Engineer: The target is a Toprim domain-containing protein from unclassified Candidatus Bathyarchaeota: MMDMGSMGELLQELRDVLSRLSEEAASGKPLLVEGKSDVRALRSLGVEGRFITTKSGGRSIPDLALELASSWDEVIILTDFDEAGRELARRWAVELEGLGLKANMTYWRWLRGLVGSFAKDVEGLPSLIETLMRKTGIRLGKGRW

The starting design is a 63-residue minibinder: MTRRERDAEQLRRMLRQRRLIRSLEREAKKPEEKERAKRALKDIEEDIAEYRAYVRASREAEQ

Backbone model:
């Protein structure tokens, strides 16, 4: 039995949150991320679904929120984990909830709490996970990471 | 799952994360790793306080 240590616990928690996020995405809830690199990162970790980027198209938050409200009743928000990303997430939550949508911050809070000191954004998750697996010696299953 | 159960689950998760970050700080071997863990600890404490306030405000709105 390898020494799990706190890094091993961190890796297991990351596996847990990504598994749950993947289930949410598979159920059809759109994921709101900042850019295309975040989408690629989530797909590389096995999260498939409907992605919406905040940095494309030049649309204002109110305009994009109206478009989302016409199609969905809940949005999962996954902005960057730094202070700017937190403020952006709050702005999105206010606009979405003002239109009657559920602004799901569960995964943002979960991930920020686990990795906010190690990665500034979702794009950084695959590299962090690879590093943790190497340092802990925890063997990958046959899953995507 | 009820709103109260969801709120409790989220808080338990944050408290578990804080415990993990404390362990990372304790286990850190390099000064930069320890400093990062201390910053993460400050961040999670702020997140917990903010979440408790959010739950409290939500309950007051129900009354």
């Amino acid at each position: 039995m390898m020494d799990m240590g706190s890094m091993g616990e961190l890796l297991q928690e990351l596996r847990d949150v990504l598994s749950r996020l993947s289930e949410e995405a598979a159920s059809g809830k759109p994921l709101l991320v900042e850019g295309k690199s975040d989408v690629r990162a989530l797909r590389s970790l096995g999260v498939e679904g409907r992605f919406i980027t905040t940095k494309s198209g030049g649309r204002s938050i109110p305009d994009l929120a109206l478009e989302l409200a016409s199609s969905w009743d809940e949005v999962i928000i996954l902005t960057d984990f730094d202070e700017a990303g937190r403020e952006l997430a709050r702005r999105w939550a206010v606009e979405l909830e003002g239109l009657g949508l559920k602004a799901n911050m569960t995964y943002w809070r979960w991930l920020r709490g686990l990795v906010g000191s190690f990665a500034k954004d979702v794009e950084g998750l695959p590299s962090l996970i690879e590093t943790l697996m190497r340092k802990t010696g925890i063997r990958l299953g046959k899953g995507r990471w | 799952m009820t709103r109260r159960e969801r709120d409790a689950e989220q808080l338990r998760r944050m408290l578990r994360q804080r415990r993990l970050i404390r362990s990372l700080e304790r286990e850190a071997k390099k000064p930069e790793e320890k400093e990062r863990a201390k910053r993460a600890l400050k961040d999670i404490e702020e997140d917990i306080a903010e979440y408790r306030a959010y739950v409290r405000a939500s309950r007051e709105a129900e009354q």

How does it sit?

Analyst: All structures and binding effects here are computed, not measured. Two binder helices meet the target. On the first, Arg13 and Gln17 contact target Trp110, Arg16 pairs with target Glu13, and Leu20, Leu24 and Glu27 gather around target Ser6. On the second, Arg36 rests against target Ser117 and Phe118, while Asp43, Asp47, Glu50 and Tyr51 face a group of target arginines.

Engineer: What would you expect A37M to do to binding?

Analyst: Probably strengthen it. Binder Ala37, on the second helix, has no steady contact, whereas methionine reaches target Phe118, plausibly covering some of its nonpolar ring. Binder Glu27 loses a hydrogen bond to the backbone of target Ser6, but this candidate becomes the reference for comparison.

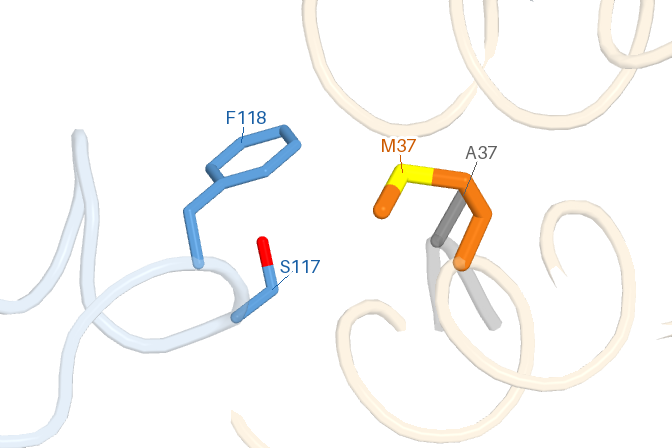
A37M near target Ser117 and Phe118, with the old side chain gray, the new one orange and target residues blue. Throughout, dashed lines are the polar contacts of just the one model drawn; some don't hold up in repeat predictions, and the text doesn't count them.

Engineer: Tell me plainly whether K30E+M37A helps or harms binding.

Analyst: It is predicted to harm it greatly. Binder Lys30, in the loop, only grazes target Met1, and Met37 lies against target Phe118. With both replaced, no reliable bound arrangement emerges to show what each substitution does. The reference stands.

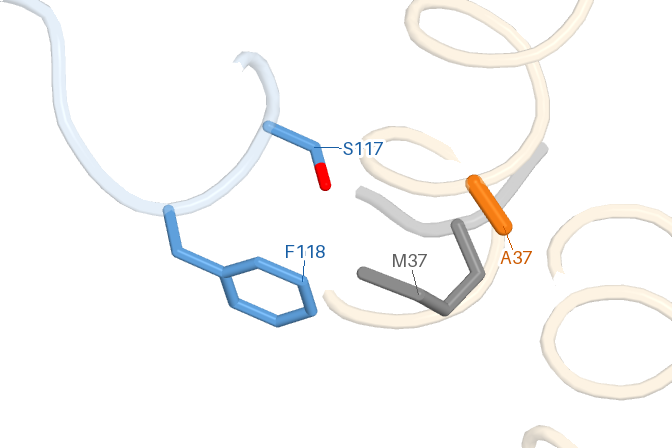
M37A beside target Ser117 and Phe118.

Engineer: Does I21Y reduce binding?

Analyst: Yes, predicted binding falls. Binder Ile21, on the first helix, brushes target Gly113. Tyrosine lies against target Gly113 and Leu114 and hydrogen-bonds to their backbones. These added contacts do not explain the decline, and the reference keeps isoleucine.

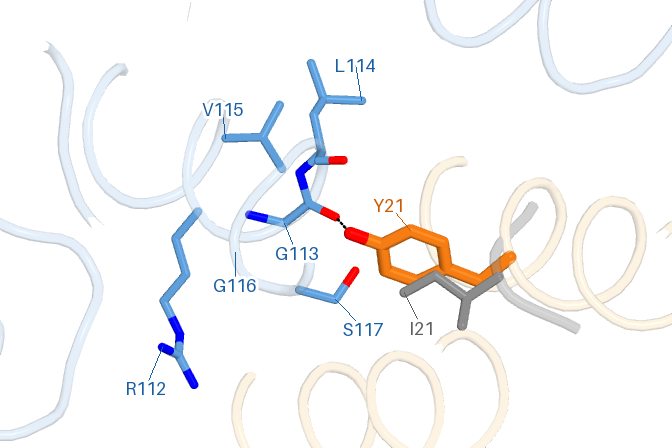
I21Y beside the target stretch from Arg112 to Ser117.

Engineer: Indicate whether S23P+Y51E raises, lowers or preserves binding.

Analyst: It lowers modelled binding sharply and is set aside. Binder Ser23 hardly reaches target Ser6, and binder Tyr51 leans on target Arg109. The candidate cannot be placed with confidence. Proline may disrupt the first helix, and glutamate removes an aromatic surface from the second, but neither can be singled out.

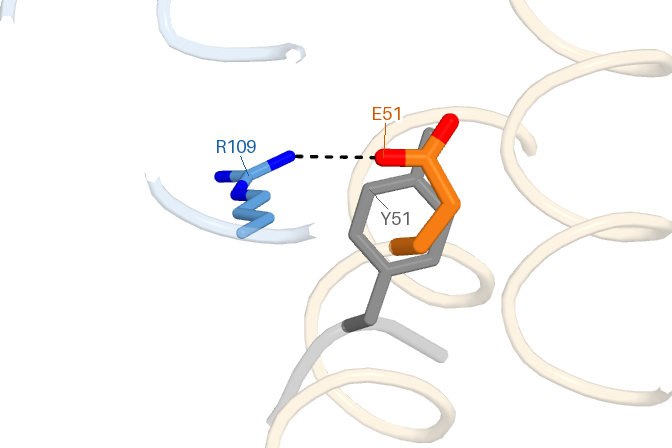
Y51E beside target Arg109.

Engineer: Is binding diminished in the M14L candidate?

Analyst: No, it is predicted to be about the same. Neither side chain at this first-helix position steadily touches the target. Contacts shift elsewhere: binder Arg19 gains a salt bridge to target Glu9, for instance, while binder Asp47 and Glu50 lose theirs to target Arg86. The reference keeps Met14.

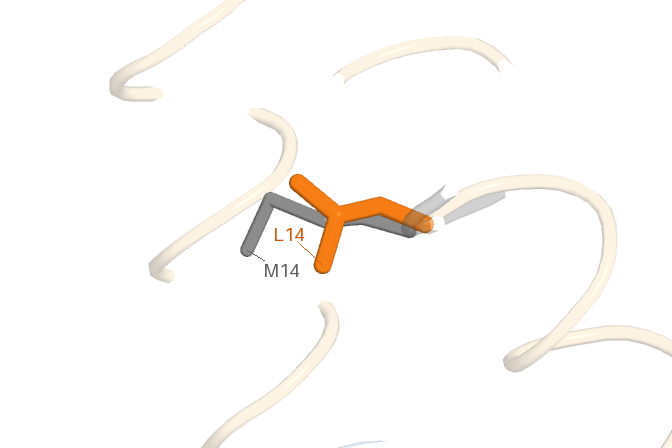
M14L, with no target residue close enough to be drawn.

Engineer: Can I order Q10D without worrying about losing binding?

Analyst: Binding is expected to hold steady. Binder Gln10, on the first helix, rests on target Arg109, while aspartate only skims that residue and target Thr106. Its charge suits arginine, but it may be too short to pair well. The reference is unchanged.

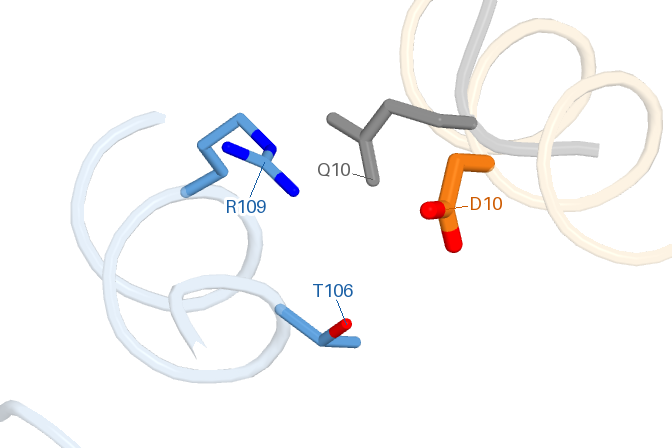
Q10D beside target Thr106 and Arg109.

Engineer: What do you expect from E9Y?

Analyst: Much weaker predicted binding. Binder Glu9, on the first helix, sits at the edge of contact with target Arg20, and with tyrosine there is no dependable placement. Lost charge attraction and added bulk may both matter. The glutamate stays.

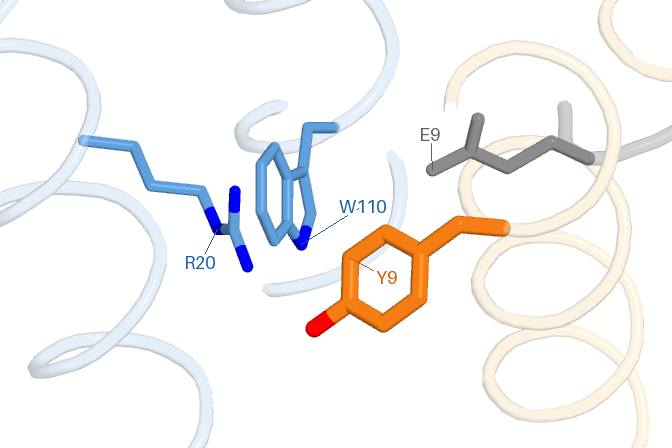
E9Y beside target Arg20 and Trp110.

Engineer: Does R13L help or harm?

Analyst: It harms computed binding. Binder Arg13, on the first helix, lies against target Trp110, close to the like charge of target Arg20. Leucine keeps the ring contact and removes that repulsion, so the contacts leave the loss unexplained. Perhaps the aromatic ring prefers a positive partner. The arginine is retained.

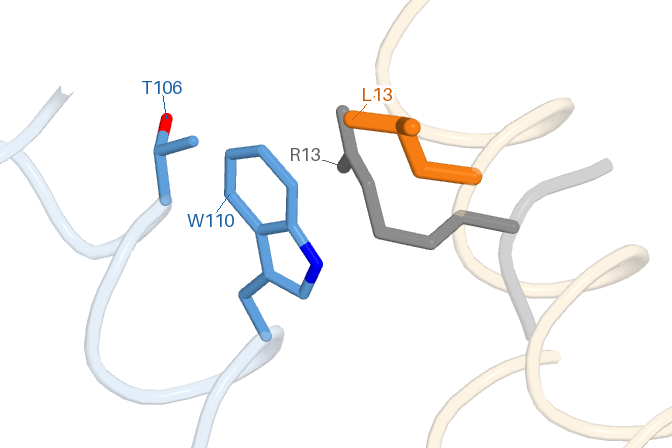
R13L beside target Thr106 and Trp110.

Engineer: Does E9I reduce binding?

Analyst: Yes, in the predictions, so it is dropped. Isoleucine gives up the faint contact with target Arg20, and binder Gln10 comes away from target Arg109. Both uncharged replacements fare worse, suggesting that an acid is useful here.

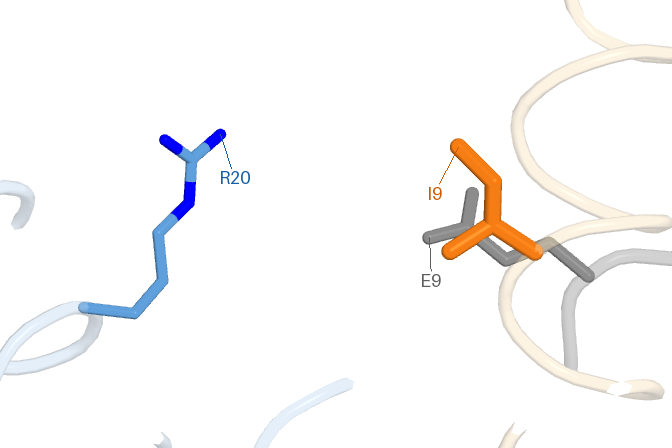
E9I beside target Arg20.

Engineer: Does E50M raise, lower or preserve binding?

Analyst: It lowers predicted binding greatly. Binder Glu50, on the second helix, forms a salt bridge with target Arg86. Methionine cannot supply that charge, which may be why no convincing complex appears. The reference stands.

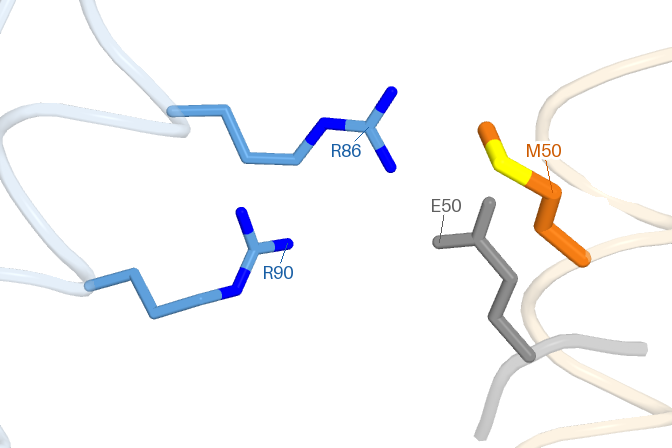
E50M beside target Arg86 and Arg90.

Engineer: Is binding diminished with E50Y?

Analyst: Yes, severely, as modelled. Tyrosine can hydrogen-bond but has no charge for target Arg86, and the binder's placement is again uncertain. I infer that this basic patch needs an acid. Binder Glu50 remains.

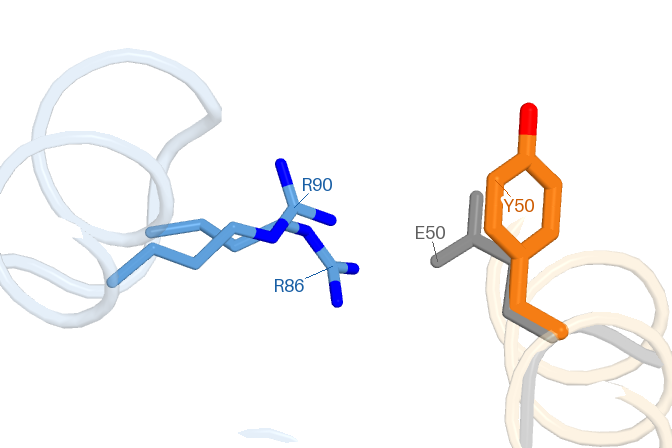
E50Y laid onto the earlier design's pose, beside target Arg86 and Arg90.

Engineer: Can I order E27N without losing binding?

Analyst: No, binding is expected to drop. Binder Glu27, on the first helix, hydrogen-bonds to target Ser6 while touching the similarly charged target Asp3. Asparagine hydrogen-bonds to that aspartate instead. Losing the serine bond may outweigh the relief from repulsion, and the reference keeps glutamate.

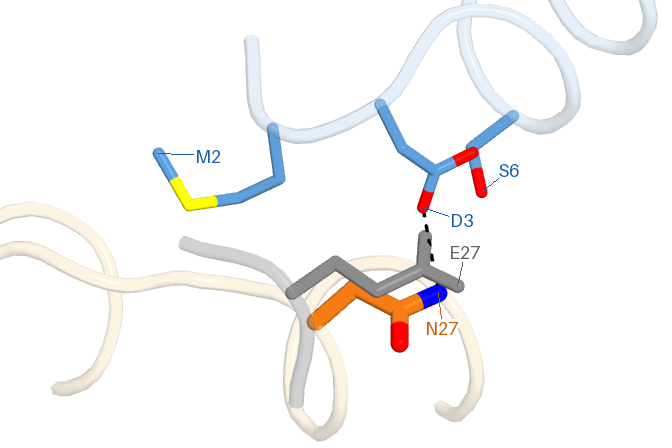
E27N beside target Met2, Asp3 and Ser6.

Engineer: What would Q10E do to binding, if anything?

Analyst: It is predicted to strengthen it. Where binder Gln10 simply rests on target Arg109, glutamate forms a salt bridge, and it also touches and hydrogen-bonds to target Thr106. Aspartate offers the same charge without a gain, so the extra carbon of reach probably matters. This becomes the reference.

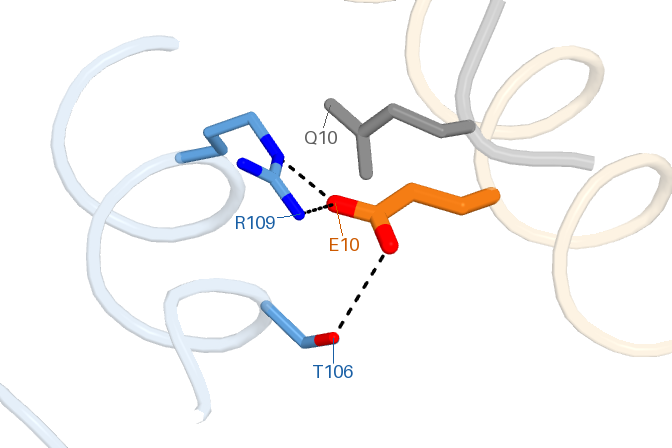
Q10E beside target Thr106 and Arg109.

Engineer: Tell me whether D43N+D47N helps or harms.

Analyst: It helps modelled binding. On the binder's second helix, Asp43 scarcely meets target Arg112, while Asp47 forms salt bridges with target Arg86 and Arg112. Afterward, both asparagines hydrogen-bond to target Arg112, and binder Asn47 also lies against target Arg109 and bonds to its backbone. Amides can donate as well as accept hydrogen bonds, which may repay the lost salt bridges. Neither substitution earns the credit alone, and both enter the reference.

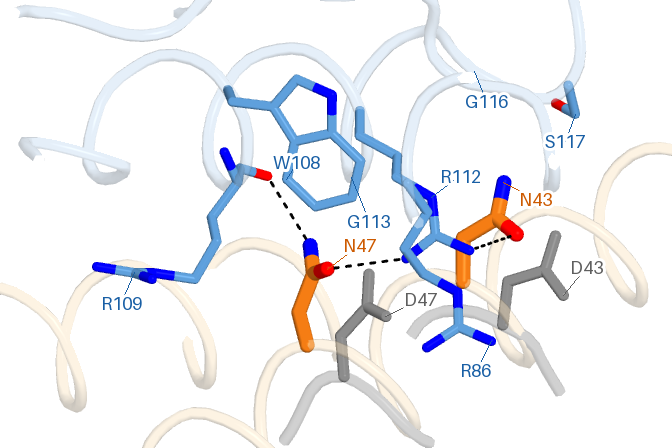
D43N+D47N amid target residues including Arg86, Arg109 and Arg112.

Engineer: Does Y54N reduce binding?

Analyst: Yes, computed binding falls. Binder Tyr54, on the second helix, just brushes target Glu97, and asparagine has no lasting contact. So small a loss explains little, though asparagine is generally a poor helix former. Tyrosine stays.

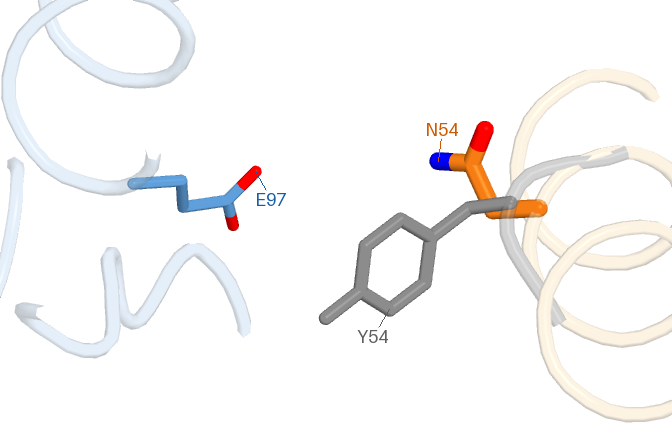
Y54N beside target Glu97.

Engineer: On the current reference, does I21Y raise, lower or preserve binding?

Analyst: It raises predicted binding and is kept. Binder Ile21 lightly touches target Gly113 and Leu114. Tyrosine hydrogen-bonds to the backbone of target Leu114 and nestles against both that leucine and target Phe118, although a few other first-helix contacts lapse. The earlier I21Y candidate lacks this aromatic contact, so the intervening substitutions may let the ring settle differently.

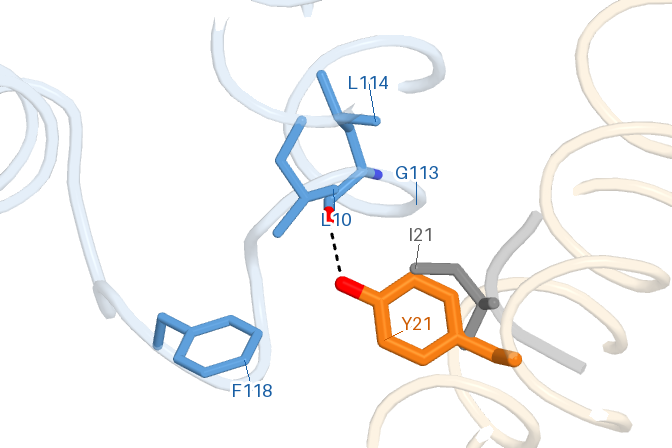
I21Y beside target Leu10, Gly113, Leu114 and Phe118.

Engineer: Which design is best overall?

Analyst: The one carrying Q10E+I21Y+A37M+D43N+D47N, which has a confidently modelled interface and is predicted to bind far better than the start: MTRRERDAEELRRMLRQRRLYRSLEREAKKPEEKERMKRALKNIEENIAEYRAYVRASREAEQ

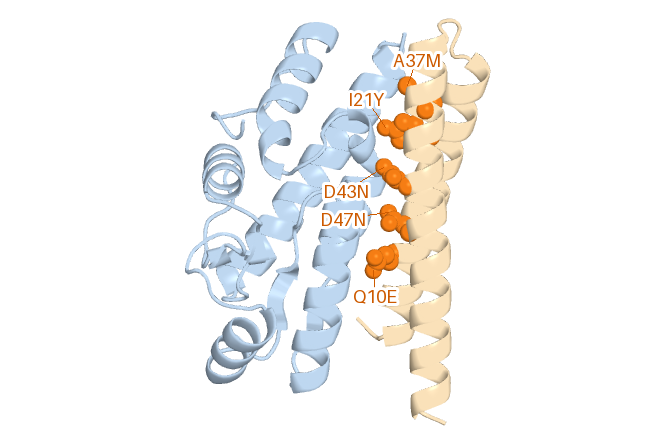
The whole final complex, with the target pale blue, the binder pale orange and side chains that differ from the start as orange spheres.

Engineer: What does this target want from a binder?

Analyst: The predictions favor glutamates at binder positions 9, 10 and 50, facing target Arg20, Arg109 and Arg86 respectively. Around target Arg112, however, they prefer a neutral asparagine pair at binder positions 43 and 47. They also favor binder Arg13 against target Trp110 and, with the other substitutions present, binder Tyr21 against target Leu114 and Phe118. Binder Met37 helps when introduced, though it has no steady contact in the final complex.

They argue against hydrophobic replacements at binder positions 9, 13 and 50, against asparagine at 27 or 54, and against K30E+M37A and S23P+Y51E. More contacts alone do not ensure better predicted binding, so each side chain has to be judged in the design that carries it.